The binder covers a patch where helices, a strand and the loops beside them meet on the target, a thioredoxin family protein from Flavobacterium. The helical part offers greasy side chains mixed with charged ones, and the strand offers an exposed backbone edge as well as its side chains. Everything below, structures and outcomes alike, is computed by a prediction model; no experiment has confirmed any of it.

The target's sequence: MNKTLLFLLFIFSGYLHAQGVEWKTNINDAIVLSSKTRKPMLILFTANNLDRELQSQVFNTYDFTDWAKKEVILVRLDLSDSALDEQTKEDNMKLKNAFGVNQIPTVCYTKANFRNNKTTFQFMGKVIYDHKGLRSWMNQSENVLNHEEITD

The binder is a nanobody, numbered here straight along its chain, and it starts as: EVQLQASGGGFVQPGGSLRLSCAASGSLSALDAVGWFRQAPGKEREFVSAISTGSDGTSYYADSVKGRFTISRDNSKNTVYLQMNSLRAEDTATYYCAPILILSGRPVYIYWGQGTQVTVSS

Folding the sequences together gives this model.
Amino acid sequence: MNKTLLFLLFIFSGYLHAQGVEWKTNINDAIVLSSKTRKPMLILFTANNLDRELQSQVFNTYDFTDWAKKEVILVRLDLSDSALDEQTKEDNMKLKNAFGVNQIPTVCYTKANFRNNKTTFQFMGKVIYDHKGLRSWMNQSENVLNHEEITD
Amino acid sequence: EVQLQASGGGFVQPGGSLRLSCAASGSLSALDAVGWFRQAPGKEREFVSAISTGSDGTSYYADSVKGRFTISRDNSKNTVYLQMNSLRAEDTATYYCAPILILSGRPVYIYWGQGTQVTVSS
């Protein structure tokens, strides 16, 4: 067997795994995907690049990216993005207020459910970055995702 | 910031009354409406009543509760109430209150966790 070919296939496979996950920027796109895949949404509310530390210390790590691809639909709602249309800005502000988000950056975990042609959200919890890195973030996130699901 | 918490459930005999409360942690005017929903074991969650919280305070009722239930709001307490009179065994369910938002012309209902149990039995 050609060892050079095996090495090249391994490198190519590693390259594909190093590709980042897509962050949705419109909640309606995320709702459709969450409903189809039955994955909860991780909804990041941010503005003025205030999520930069959270991005560098958590979201841009390999371990977070690998976890997120399997477990959540990633949504980034930038409240300072002037390029968004007015309806999207209105939707984002309504969500911020309805989830009780009073500081940024904040992550909200919520499930989207599609039943009888109705869209519902089951709010699971909020996580605010405590500046203690990836492991602390993941513990808080998994507590929200695992302990708030009692109904079946 | 608006988080809703339902309370006021309990055990009651048929024909009795209960008042449920839905307390918000922020201003109700940040929402388009607040709705009450209920779910009995083995059944789908169903609409009970809603009140507009942004403008005119219009109230809506499912046919099965019209005339027996009254929804109201007290903006000074950021609370929505459901007065349930003439209760029947079929009203037995877990009751949830939830924000109602209109997102891109579509209604979206947000459930904040556990509801409050209402049991109507002889």

In the starting pose, the binder's third loop does most of the touching. Its Leu101 and Leu103 lie against the target's Lys94 and Leu95, with Leu101 also reaching Ala98 and Leu103 reaching Asp91. Ser104 hydrogen-bonds to Asn28 and Asp91. Further along, Val108 to Tyr111 run beside the target strand around Phe121, partly through backbone-to-backbone hydrogen bonds. From the first loop, Asp32 forms a salt bridge with Lys94.

Is the mutation Ile102Tyr predicted to compromise binding relative to the best design so far, which is still the starting one? No, it roughly matches it, and the starting design is kept. Ile102 meets the target's Lys94 through a backbone hydrogen bond, and Tyr102 keeps that bond. Since the contact doesn't involve the side chain, the swap probably matters little here. Arg106 of the binder also gains a hydrogen bond to Asn117, without a clear predicted benefit.

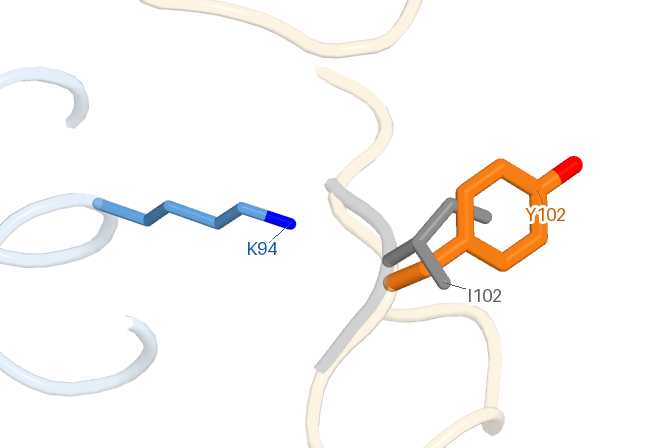
Ile102Tyr in close-up, with the old side chain in gray, the new one in orange and the target's Lys94 in blue. The close-ups each come from a single predicted structure, whose polar contacts are dashed; a bond that most other predictions lack is treated as absent in the text.

If Leu103Asp went into the binder, would the predicted complex be more or less stable? Far less stable, so the mutation is dropped. Leu103 rests on the target's Asp91, Lys94 and Leu95. With Asp103 the model finds no dependable placement, so there are no new contacts to read. A likely reason is that a small, charged side chain cannot replace leucine's greasy contact.

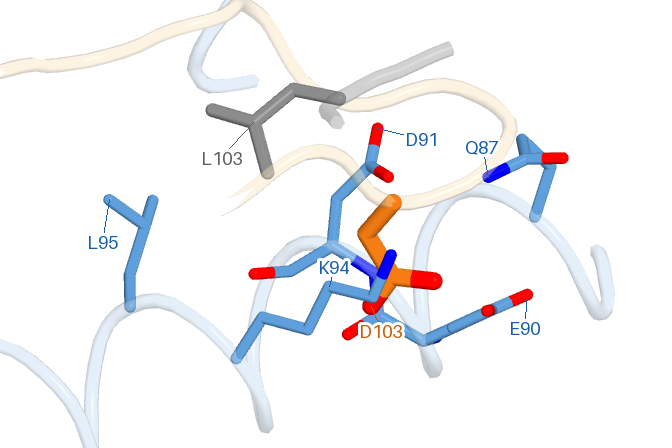
Leu103Asp, laid onto the earlier design's pose, near the target's Gln87, Glu90, Asp91, Lys94 and Leu95.

Which better describes the Leu101Arg variant: a stronger predicted binder than the best design so far, or a weaker one? A much weaker one, and the best design is unchanged. Leu101 sits against the target's Lys94, Leu95 and Ala98, but the model cannot place the arginine variant with confidence. Arginine is long and positively charged, which probably suits neither the greasy surface nor the neighboring lysine.

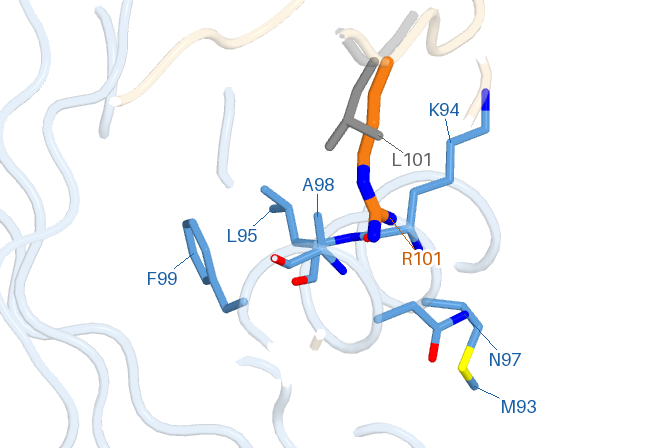
Leu101Arg, laid onto the earlier design's pose, near the target's Met93, Lys94, Leu95, Asn97, Ala98 and Phe99.

Is Ile110Leu likely to make the binder stickier toward the target? Yes, it is predicted to be stickier, and Leu110 is carried forward. Both side chains lie against the target's Phe99 and Phe121. Elsewhere, Leu31 loses its contact with Ala98, and Tyr111 loses a backbone hydrogen bond with Phe123. The listed contacts therefore don't explain the gain; a better fit of leucine's differently branched side chain is only a possibility.

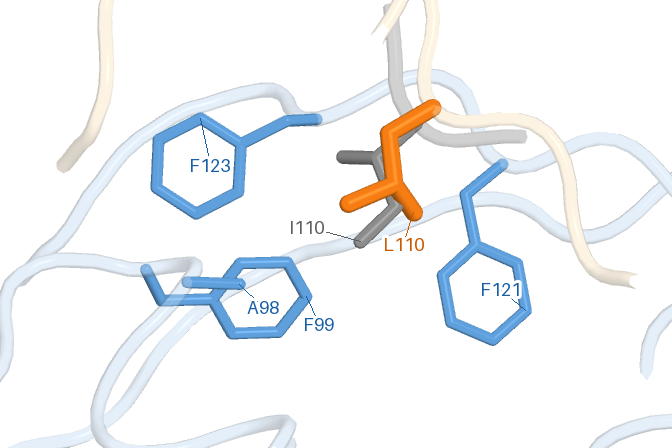
Ile110Leu in close-up, with the target's Ala98, Phe99, Phe121 and Phe123.

Would a variant combining Leu101Trp, Val108Tyr and Tyr109Gln be predicted to bind better or worse than the best design so far? Far worse, so all three mutations are dropped. Before the change, Leu101 contacts Lys94, Leu95 and Ala98 on the target, Val108 covers Thr119 and Phe121, and Tyr109 lies on Lys118 and Thr120 while its backbone bonds with Thr119 and Phe121. Afterward, none of the three has a trustworthy placement. Because they change together, the blame cannot be divided among them.

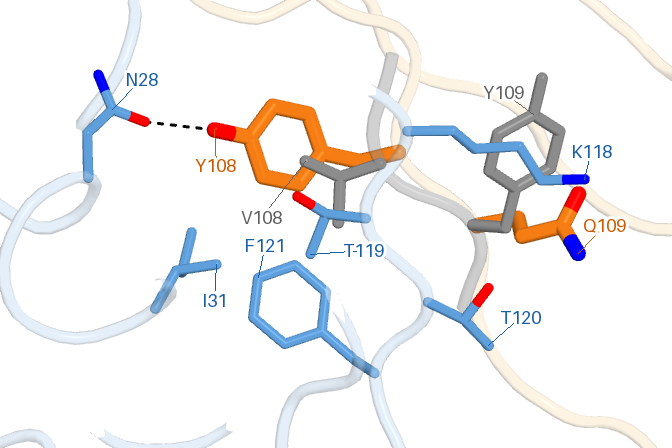
Val108Tyr and Tyr109Gln in close-up, with the target's Asn28, Ile31, Lys118, Thr119, Thr120 and Phe121.

Do Ala30Val, Leu31Ile and Tyr109Met, made together, compromise predicted binding relative to the best design so far? No, the set is an improvement, and all three are carried forward. Val30 now rests on the target's Asn97 and Ala98, where Ala30 made only light contact. Residue 31 goes from a slight touch on Ala98 to no steady contact. Met109 keeps tyrosine's contacts with Lys118 and Thr120 and its backbone bonds with Thr119 and Phe121. Glu44 and Arg45 gain hydrogen bonds to Asn116 and Lys118, the latter from arginine's backbone, while Tyr111 loses its backbone bond with Phe121. Valine's extra greasy bulk may help, but the design cannot show which mutation earns the gain.

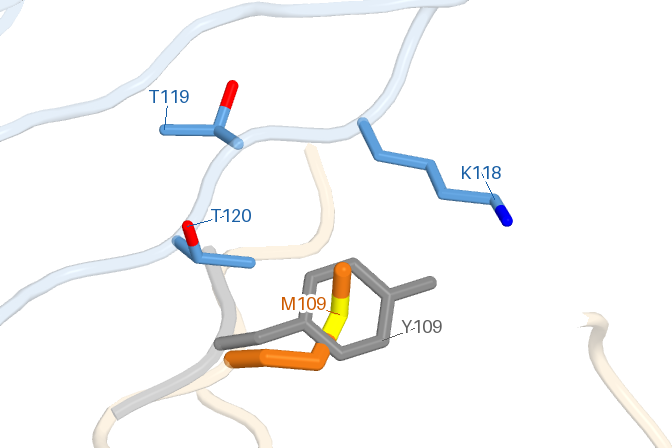
Tyr109Met in close-up, with the target's Lys118, Thr119 and Thr120.

If Tyr111Gly went into the binder, would the predicted complex be more or less stable? More stable, and Gly111 joins the best design so far. Tyr111 only grazes the target's Phe121, whereas Gly111 forms a backbone-to-backbone hydrogen bond with that residue. The binder's Glu1 also settles against Phe123. The large side chain was contributing little contact, so removing it probably costs little and may let the backbone sit closer.

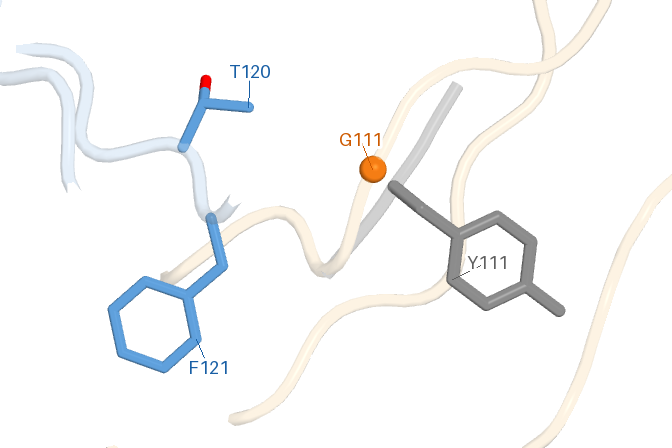
Tyr111Gly in close-up, with the target's Thr120 and Phe121.

Which better describes the Leu110Gly variant: a stronger predicted binder than the best design so far, or a weaker one? A weaker one, so Leu110 stays. Leucine lies against the target's Phe121, while glycine hardly reaches it. Leu101 also loses contact with Lys94 and Leu95, and Trp112 with Thr120, although Glu1 gains a backbone bond with Phe99. The likely cost is the missing greasy side chain beside an aromatic one.

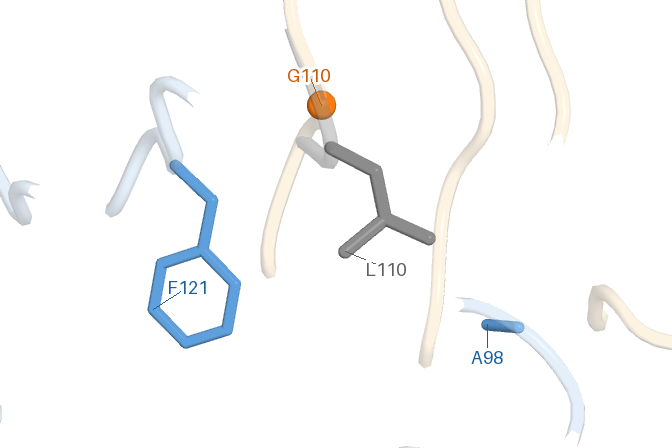
Leu110Gly in close-up, with the target's Ala98 and Phe121.

Is Leu103Gly likely to make the binder stickier toward the target? No, it is predicted to be far less sticky, and Leu103 is retained. The leucine covers the target's Asp91, Lys94 and Leu95; with glycine, the model again settles on no reliable pose. Glycine brings no charge, so losing the greasy side chain seems enough to do the harm.

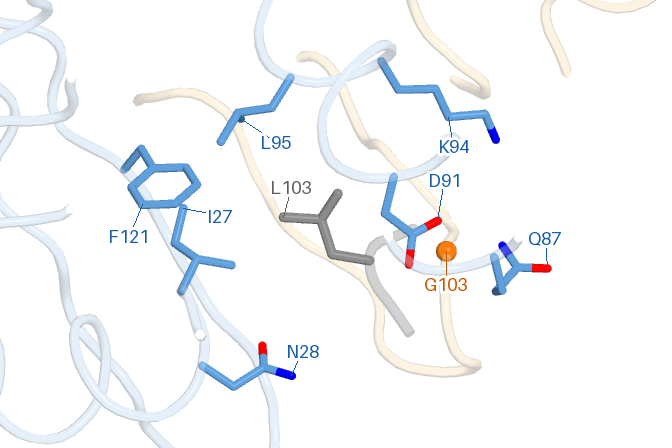
Leu103Gly in close-up, with the target's Ile27, Asn28, Gln87, Asp91, Lys94, Leu95 and Phe121.

Would the Leu101Tyr variant be predicted to bind better or worse than the best design so far? Far worse, so Leu101 stays. Tyr101 still touches the target's Lys94 and Ala98 but loses Leu95. Val30 lets go of Asn97 and Ala98, and Glu1 of Phe123. New contacts from Arg106 to Asn117, and from Pro107 to Lys118 and Thr119, don't make up for this. Tyrosine is probably too bulky for the space leucine fills.

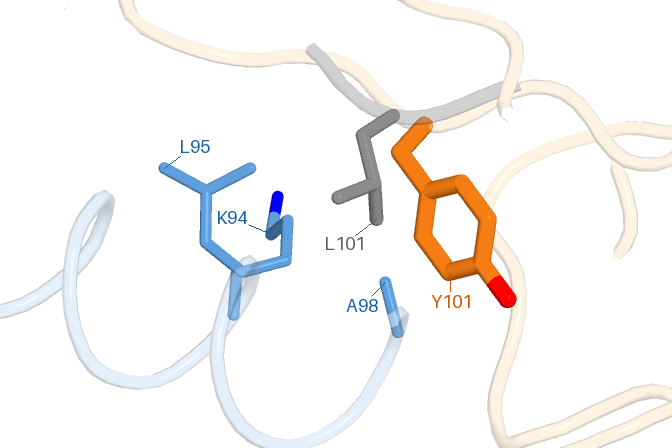
Leu101Tyr in close-up, with the target's Lys94, Leu95 and Ala98.

Do Pro107Thr, Met109Gln and Leu110Gly together compromise predicted binding relative to the best design so far? Yes, severely, and none is kept. Residue 107 grazes the target's Thr119 either way. Gln109 keeps Thr120 and the backbone bond with Phe121, but loses Lys118 and the backbone bond with Thr119. Gly110 again only skims Phe121. Leu110Gly alone is predicted to be harmful, so it may explain part of the drop; the other two shares cannot be separated.

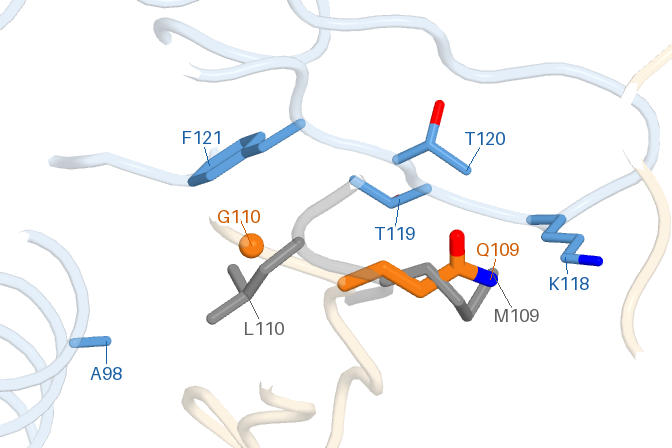
Met109Gln and Leu110Gly in close-up, with the target's Ala98, Lys118, Thr119, Thr120 and Phe121.

If Asp32Pro went into the binder, would the predicted complex be more or less stable? Far less stable, so Asp32 remains. The aspartate both touches the target's Lys94 and forms a salt bridge with it. Pro32 rests on Ala98 instead, while Val30 loses Asn97 and Ala98, and Glu1 loses Phe123. Proline has no charge to offer the lysine, which is a likely reason for the fall.

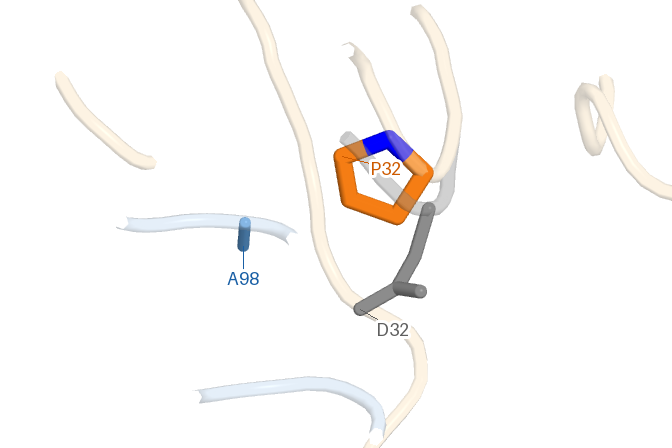
Asp32Pro, with the old binder laid onto the new pose, near the target's Ala98.

Which better describes the Gly111Glu variant: a stronger predicted binder than the best design so far, or a weaker one? A weaker one, and Gly111 stays. The backbone bond with the target's Phe121 survives, but Leu101 loses Lys94 and Leu95, and Met109 loses Thr120. The added side chain may disturb the fit nearby, though the contacts don't show how.

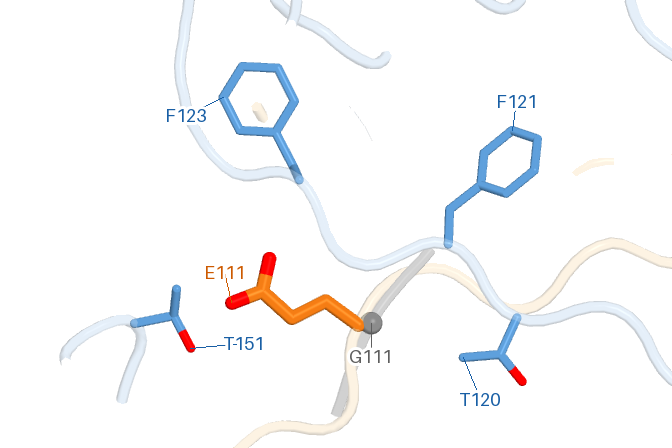
Gly111Glu in close-up, with the target's Thr120, Phe121, Phe123 and Thr151.

Is Leu103Lys likely to make the binder stickier toward the target? No, it is predicted to be far less sticky, and the best design is unchanged. Leucine's contacts with the target's Asp91, Lys94 and Leu95 give way to a variant the model cannot place reliably. Lysine has length, but its charged end probably makes it a poor substitute for a wholly greasy side chain.

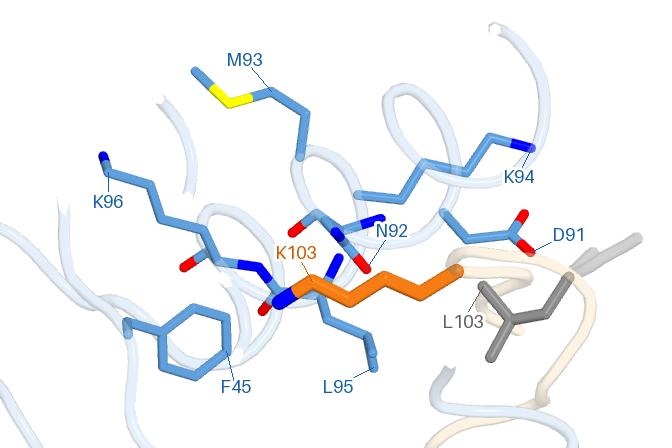
Leu103Lys, laid onto the earlier design's pose, near the target's Phe45, Asp91, Asn92, Met93, Lys94, Leu95 and Lys96.

Would the Leu103Phe variant be predicted to bind better or worse than the best design so far? Worse, so leucine holds its place. Phe103 touches the target's Ile27, Asp91 and Leu95 but gives up Lys94. Ser104 loses its hydrogen bond to Asn28, though Arg106 gains one there, and Met109 loses Lys118. Phenylalanine is greasy enough, so its larger, flat ring probably fits less well.

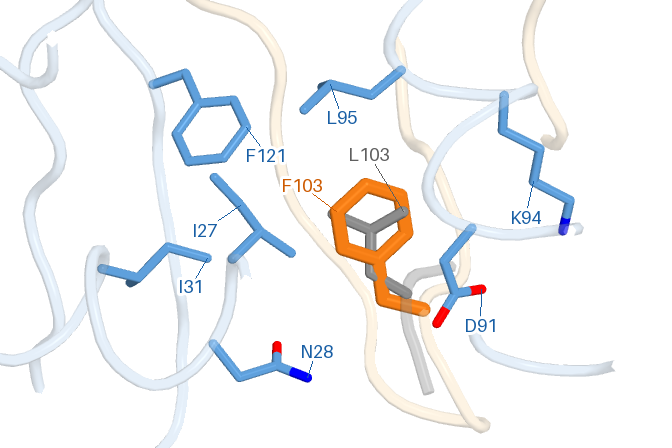
Leu103Phe in close-up, with the target's Ile27, Asn28, Ile31, Asp91, Lys94, Leu95 and Phe121.

Does Leu101Phe compromise predicted binding relative to the best design so far? Yes, by a large margin, and it is not adopted. Phe101 keeps the target's Leu95 and Ala98 and adds Phe121, but loses Lys94, while Val30 loses Ala98. As phenylalanine is also greasy, its size and shape are the likelier problem.

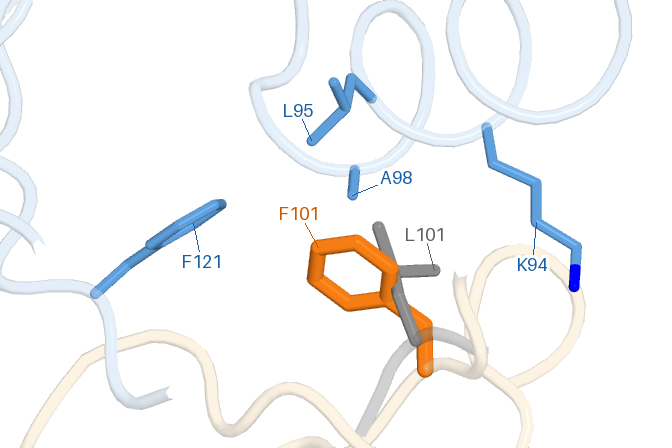
Leu101Phe in close-up, with the target's Lys94, Leu95, Ala98 and Phe121.

If Leu101Met went into the binder, would the predicted complex be more or less stable? Less stable, so Leu101 stays. Methionine keeps all three target contacts, Lys94, Leu95 and Ala98; the only listed loss is Leu103's contact with Lys94. That hardly accounts for the result, though methionine's greater flexibility may play a part.

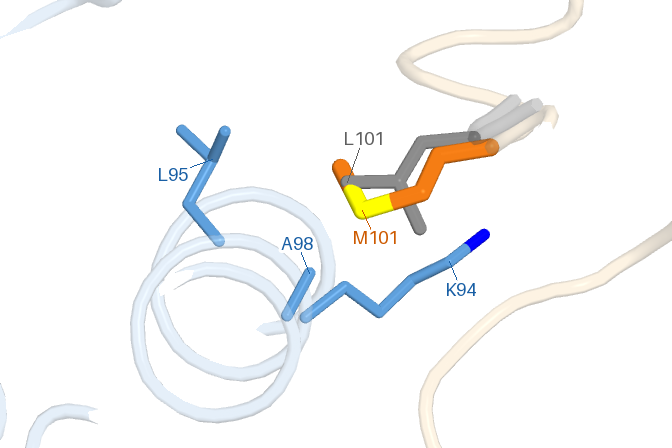
Leu101Met in close-up, with the target's Lys94, Leu95 and Ala98.

Which better describes the Gly111Pro variant: a stronger predicted binder than the best design so far, or a weaker one? A weaker one, so glycine is kept. Pro111 touches the target's Phe121, Gln122 and Phe123 but loses the backbone bond with Phe121. Glu1 gains a backbone bond with Phe99, while Val30 loses Ala98, Glu44 its hydrogen bond to Asn116, and Met109 Lys118. Proline's limited capacity for backbone hydrogen bonding probably contributes.

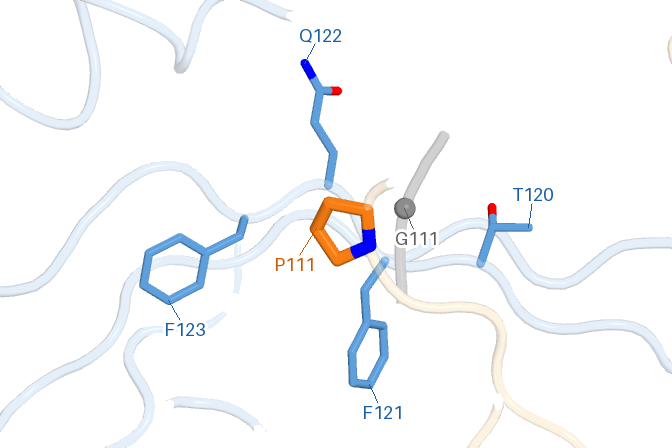
Gly111Pro in close-up, with the target's Thr120, Phe121, Gln122 and Phe123.

Which design, then, is the overall best? It is the one carrying Ala30Val, Leu31Ile, Tyr109Met, Ile110Leu and Tyr111Gly, predicted to bind far better than the starting design: EVQLQASGGGFVQPGGSLRLSCAASGSLSVIDAVGWFRQAPGKEREFVSAISTGSDGTSYYADSVKGRFTISRDNSKNTVYLQMNSLRAEDTATYYCAPILILSGRPVMLGWGQGTQVTVSS

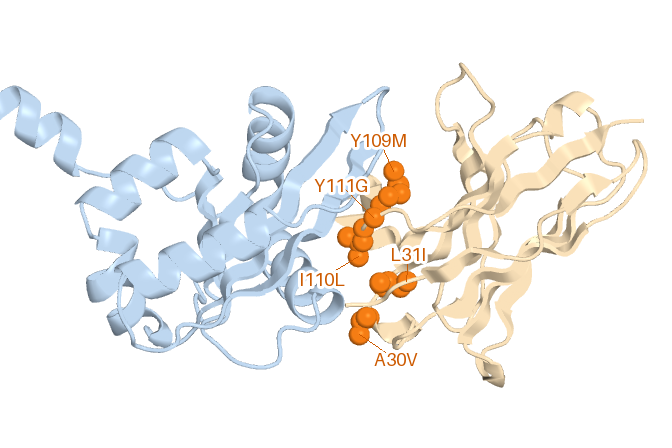
The whole final complex, with the target in pale blue, the binder in pale orange and the side chains that differ from the start as orange spheres.

What does this target want from a binder? The predictions favor leucine at positions 101 and 103, against the helical surface around Lys94 and Leu95. Every single replacement tried at either position is predicted to be worse, including the greasy phenylalanine at both and methionine at 101, so shape seems to count as well as greasiness. They also favor a negative charge at 32 to pair with Lys94, though only proline was tried in its place.

Beside the strand, leucine is favored at 110 over isoleucine and glycine, and glycine at 111 over tyrosine, glutamate and proline. That suggests a greasy contact with Phe121 followed by a small residue that leaves the backbone free to bond. Valine at 30 and methionine at 109 belong to a favorable set, but their separate effects remain unknown, as does glutamine's at 109, tried only in combinations that fared badly. Position 102, which bonds through its backbone, seems tolerant on the evidence of one mutation. What to avoid, on these predictions, is charge or lost bulk at 103, arginine or a bulky ring at 101, and added side chains at 111.